# Designing a minibinder for a PemK-like protein

The binder covers an exposed strand edge, with its neighbouring loops and helices, on a PemK-like protein from Desulfitobacteriaceae. This surface mixes aromatic, aliphatic and charged side chains. The 66-residue minibinder pairs its first strand with that edge and lays its first helix alongside.

Target sequence: MIRMEFSVGDIFWLDVEFEDDSFSSKRRPSIIVGGTADELFVLVSTTSQPPSNSSSYYDQFKIPILNWRNNGFTKPSWVKGLFLLRYSSEYLISVVKPEDYIIKMDENSFNYLVNELEIIHGRNK

Starting binder: MILVEIEIFRDERGELQFEIRVSDDVSDEELLHILEALLEEAEDFGNRRAYRQIKRKYEEVKRRLQ

All structures and outcomes here are computed predictions, not measurements. Each mutant is made from the incumbent, the best design so far, and compared with it. Changes always refer to binder residues.

## Mutant 1

Problem: In the binder's helices, F45 rests on target V16, while R48 pairs with target D21 and touches F23. Is predicted complex formation favoured or disfavoured by F45->D + R48->N?

Solution: Neither; it is about the same, and the incumbent stays. D45 forms a salt bridge with target R28, while N48 only grazes target E19. The new bridge may offset the lost contacts.

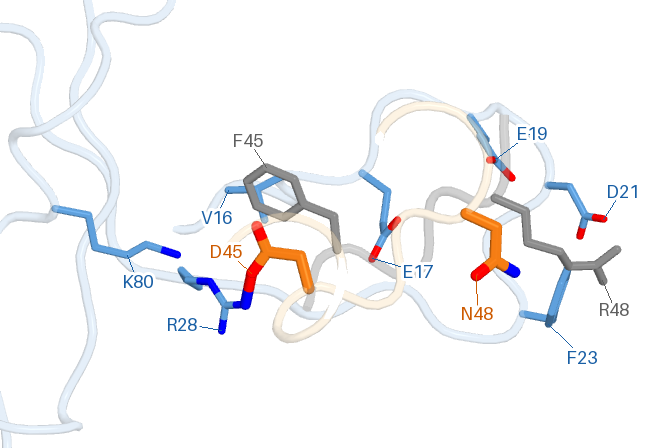
F45->D + R48->N, with old side chains gray, new ones orange, and target residues including V16, D21, F23 and R28 blue. In every panel, a dashed line is a polar contact in that particular model; the text goes by what most predictions agree on, which may be fewer bonds.

## Mutant 2

Problem: Binder strand residue I8 lies against target L85, Y87 and Y91, and helix residue E30 hydrogen-bonds to target Y57. Describe the change in predicted affinity resulting from I8->V + E30->Q.

Solution: Predicted affinity falls. V8 keeps its backbone pairing and target Y87 but loses L85 and Y91, while Q30 scarcely reaches target Y57. Either loss could be responsible.

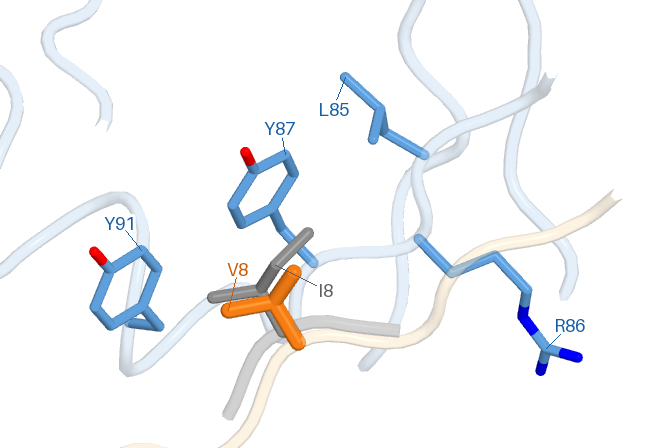
I8->V beside target L85, R86, Y87 and Y91.

## Mutant 3

Problem: Binder I6, in the paired strand, sits against target F83 and L85, and helix residue I34 meets target Y57. With I6->K + I34->W, is the binder predicted to become less sticky?

Solution: Yes, far less sticky, and no reliable complex is predicted. Lysine probably puts a charge into a hydrophobic patch, though the bulky tryptophan may also interfere.

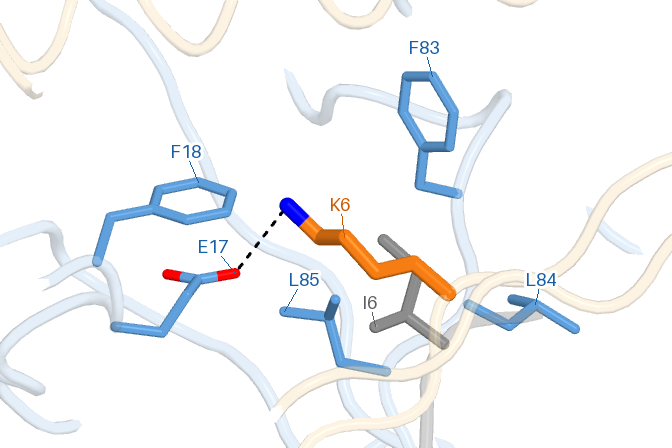
I6->K beside target F18, F83 and L85.

## Mutant 4

Problem: Binder E30 hydrogen-bonds to target Y57, and loop residue N47 touches target F18. Is E30->I + N47->D predicted to bind more strongly than the incumbent?

Solution: No, much more weakly in the model. D47 adds a hydrogen bond to the backbone of target F18, but I30 nearly loses contact with target Y57. As in mutant 2, giving up glutamate's hydrogen bond may be costly.

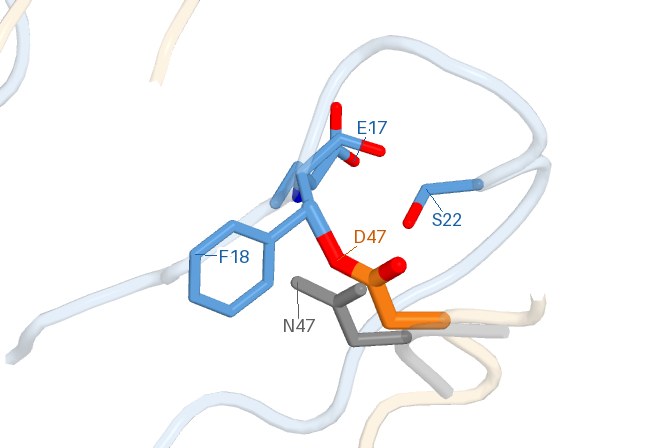
N47->D beside target E17, F18 and S22.

## Mutant 5

Problem: Binder strand residue V4 contacts target L82 and F83. Helix residue E41 forms salt bridges with target R28 and K80 and a hydrogen bond with Y58. Estimate whether V4->M + E41->M improves, impairs or maintains binding.

Solution: It likely impairs binding severely; the model cannot place the binder with confidence. Methionine cannot reproduce glutamate's polar bonds, and it may also fit poorly at position 4.

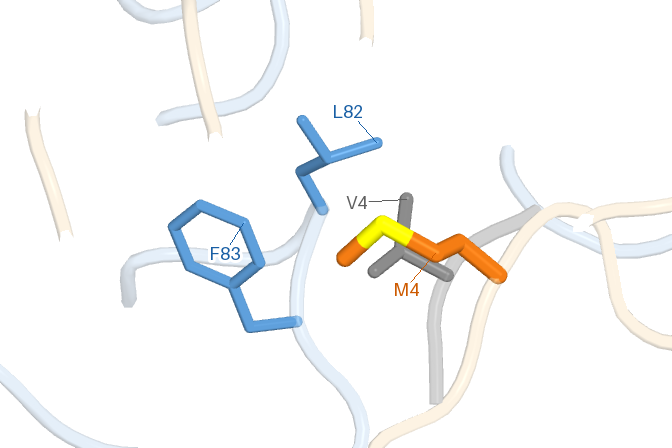
V4->M beside target L82 and F83.

## Mutant 6

Problem: Binder V4 pairs its backbone with target L84, and neighbouring E5 forms a salt bridge with target R86. In which direction does V4->M + E5->W push predicted binding?

Solution: Sharply downward. M4 still touches target L82 and F83, and W5 lies on target L84 and R86, but that backbone bond and the salt bridge are gone. Extra bulk seems a poor substitute for them.

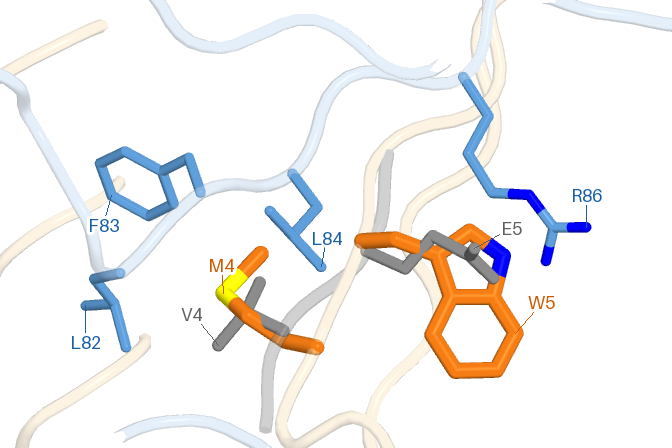
V4->M + E5->W beside target L82, F83, L84 and R86.

## Mutant 7

Problem: Binder V4 nestles against target L82 and F83, while E5 pairs with target R86. Is predicted complex formation favoured or disfavoured by V4->L + E5->W?

Solution: Strongly disfavoured, with no dependable docking. The tryptophan shared with mutant 6 is one suspect, but both mutants also give up valine, whose branched shape suits strands.

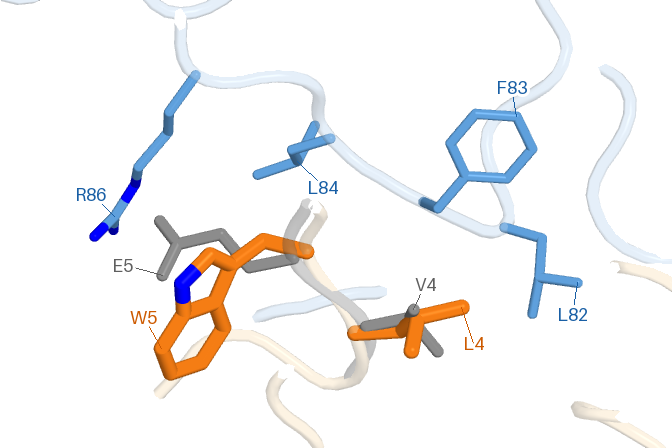
V4->L + E5->W beside target L82, F83, L84 and R86.

## Mutant 8

Problem: Near the binder's N-terminus, I2 touches target L84 and H121, while helix residue H33 leans on target Y57. Describe the change in predicted affinity resulting from I2->V + H33->R.

Solution: Predicted affinity rises, and this becomes the incumbent. Both positions keep their partners, and V2 adds a backbone hydrogen bond with target H121. That bond may help, as may arginine's long side chain against the tyrosine ring.

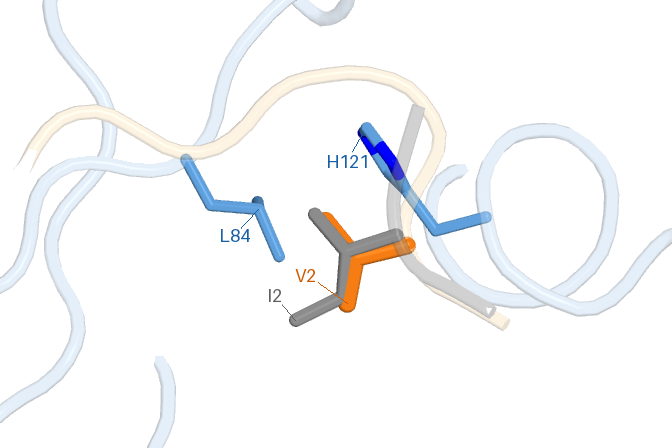
I2->V beside target L84 and H121.

## Mutant 9

Problem: Binder F45 now rests on target R28, while I54, in the second helix, has no lasting target contact. With F45->R + I54->V, is the binder predicted to become less sticky?

Solution: No, it becomes stickier in the model, and both changes carry forward. R45 hydrogen-bonds to target S45 and the backbone of V16, despite the nearby positive charge of target K80. These bonds plausibly explain the gain, although V54, still off the interface, could contribute indirectly.

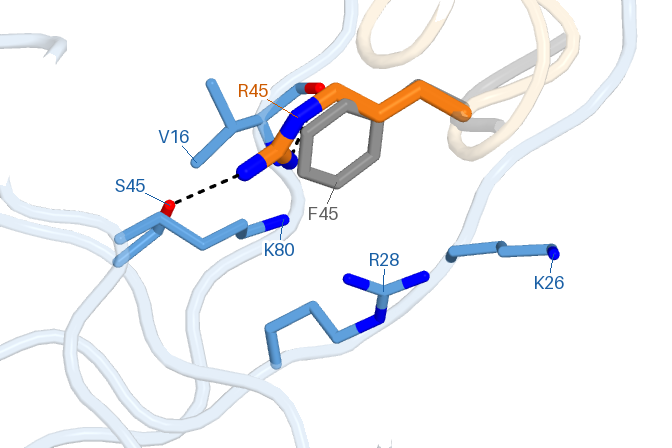
F45->R beside target V16, R28, S45 and K80.

## Mutant 10

Problem: Binder strand residue E7 lies along target R86, and E41 engages target Y58, K80 and F83. Is E7->L + E41->A predicted to be a stronger binder than the incumbent?

Solution: No, it is predicted to be far weaker, and its placement is uncertain. Alanine cannot supply glutamate's salt bridge or hydrogen bond, a likely cause, though L7 may share the blame.

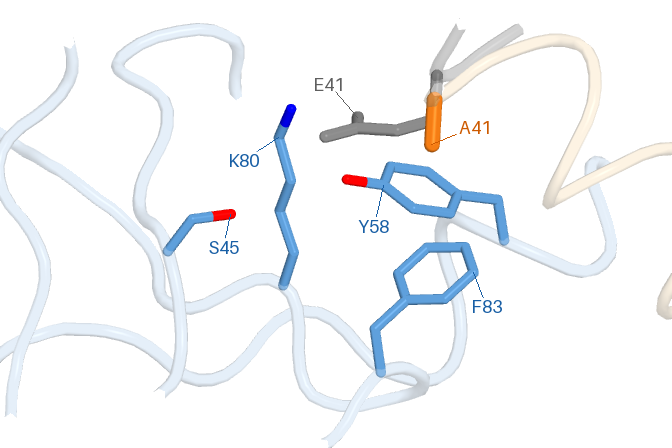
E41->A beside target Y58, K80 and F83.

## Mutant 11

Problem: Binder V4 touches target L82, and E41 pairs with target K80. Estimate whether V4->F + E41->R improves, impairs or maintains binding.

Solution: It likely impairs binding greatly, as no convincing complex is modelled. Arginine would face a like charge in target K80, and phenylalanine may crowd the paired strands.

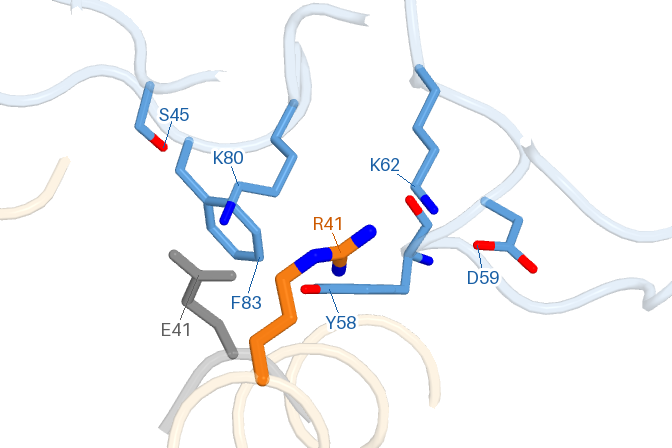
E41->R laid onto the earlier design's pose, beside target Y58, D59, K80 and F83.

## Mutant 12

Problem: Binder V2 contacts target L84 and H121, while V22, in the second strand, makes no consistent target contact. In which direction does V2->Y + V22->I push predicted binding?

Solution: Upward, giving a new incumbent. Y2 only brushes those partners and I22 stays off the interface, so their contacts do not explain the gain. Elsewhere, binder E30 gains a salt bridge with target R123, perhaps reflecting a small shift in fit.

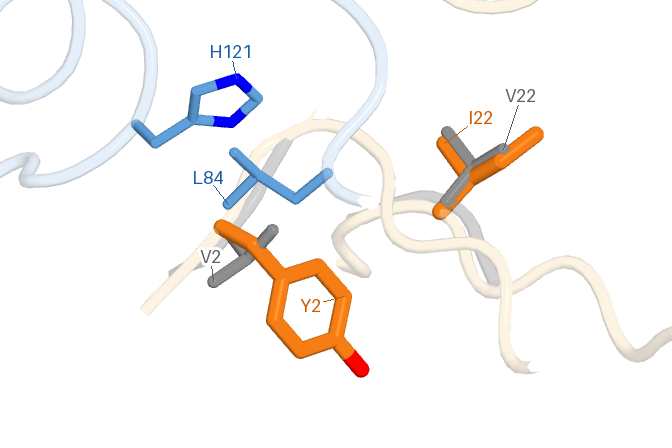
V2->Y + V22->I, shown with target L84 and H121.

## Mutant 13

Problem: Binder E40 and E41 both touch target Y58; E40 sits near the like-charged target D59, while E41 pairs with target K80. Is predicted complex formation favoured or disfavoured by E40->Y + E41->V?

Solution: Heavily disfavoured, with no trustworthy bound arrangement. Any relief from repulsion at position 40 is probably outweighed by losing the polar bonds of E41.

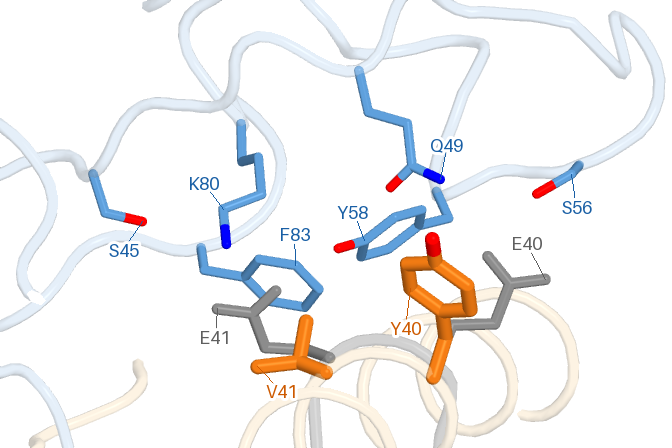
E40->Y + E41->V laid onto the earlier design's pose, beside target Y58, K80 and F83.

## Mutant 14

Problem: The binder's own F18, in its second strand, meets target F18. Binder helix residue R49 bonds to that target residue's backbone and pairs with target E19. Describe the change in predicted affinity resulting from F18->W + R49->K.

Solution: Predicted affinity falls. Neither new residue stays in contact with the target. Although both swaps look conservative, tryptophan may be too large, and lysine may lack arginine's reach and bonding geometry.

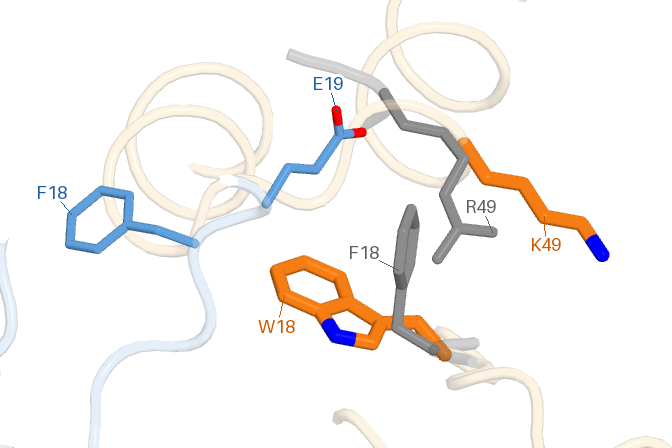
F18->W + R49->K beside target F18 and E19.

## Mutant 15

Problem: Binder E7 rests on target R86, and R33 on target Y57. With E7->L + R33->E, is the binder predicted to become less sticky?

Solution: Yes, much less sticky in the model. Both new residues keep those partners, so direct contacts explain little, though binder A37 loses target Y57. Altered charge at either position may matter.

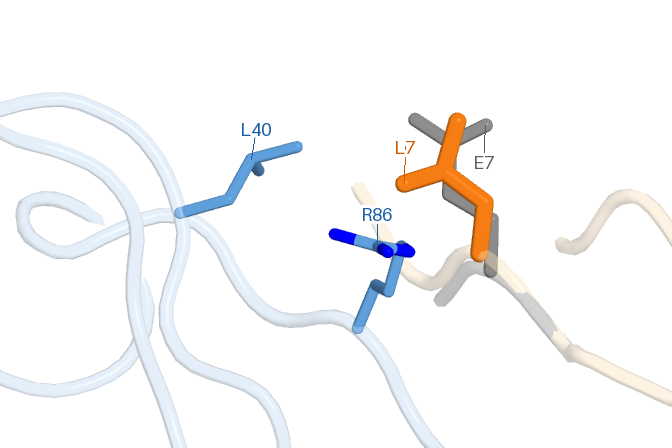
E7->L beside target L40 and R86.

## Mutant 16

Problem: Binder E7 touches target R86, while E41 bonds to target Y58 and K80. Is E7->R + E41->G predicted to be a stronger binder than the incumbent?

Solution: No, it is predicted to be much weaker. R7 still lies against target R86, while G41 merely skims target E19, D20 and Y58. Glycine removes the polar bonds and may loosen the helix, and the adjacent arginines may repel.

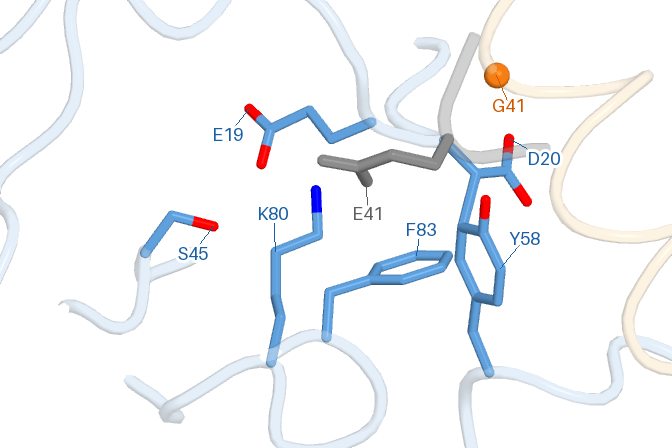
E41->G beside target E19, D20, Y58 and K80.

## Mutant 17

Problem: Binder I8 contacts target F18, L85 and Y87, and R45 hydrogen-bonds to target V16 and S45. Estimate whether I8->A + R45->D improves, impairs or maintains binding.

Solution: It is expected to impair binding greatly. A8 touches target Y87 and Y91 but loses F18, L85 and the backbone bond with R86. D45 trades its hydrogen bonds for salt bridges with target R28 and K80, which apparently cannot make up for the combined losses.

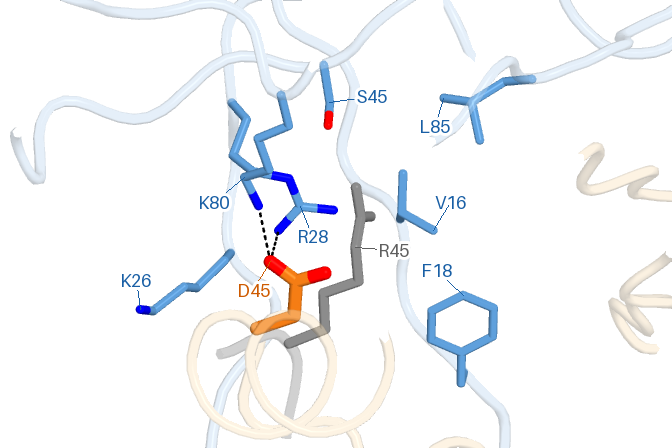
R45->D beside target V16, R28, S45 and K80.

## What this target wants

The best design is mutant 12, which carries I2->Y + V22->I + H33->R + F45->R + I54->V relative to the start and is predicted to bind far better.

Final binder: MYLVEIEIFRDERGELQFEIRISDDVSDEELLRILEALLEEAEDRGNRRAYRQVKRKYEEVKRRLQ

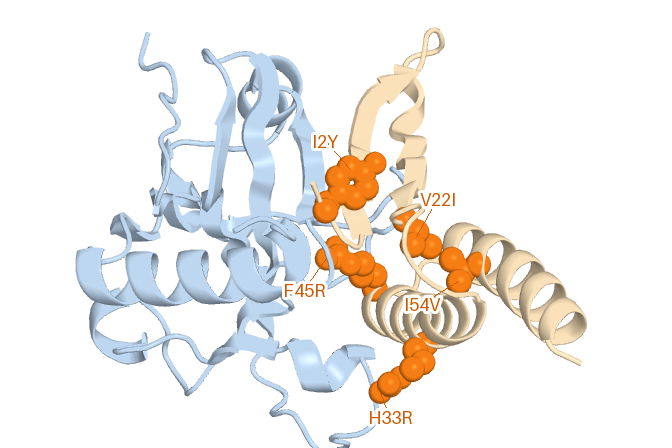
The final complex, with the target pale blue, the binder pale orange and side chains that differ from the start as orange spheres.

Changes always came in pairs, so preferences at single positions are inferences. The predictions favour a binder strand paired with target L84 and R86, with branched hydrophobic residues at V4, I6 and I8 covering target L82, F83, L85, Y87 and F18. Glutamates at binder positions 5 and 7 appear to suit target R86.

Along the binder's first helix, they favour acidic E41 facing target Y58 and K80; every mutant replacing it fares far worse. They also favour E30 and R33 beside target Y57. Arginines at binder positions 45 and 49 reach the backbone of target V16 and F18, with binder F18 adding aromatic contact.

The predictions argue against charge at binder position 6, larger residues at 4, smaller ones at 8, and trading the interface glutamates for hydrophobic side chains.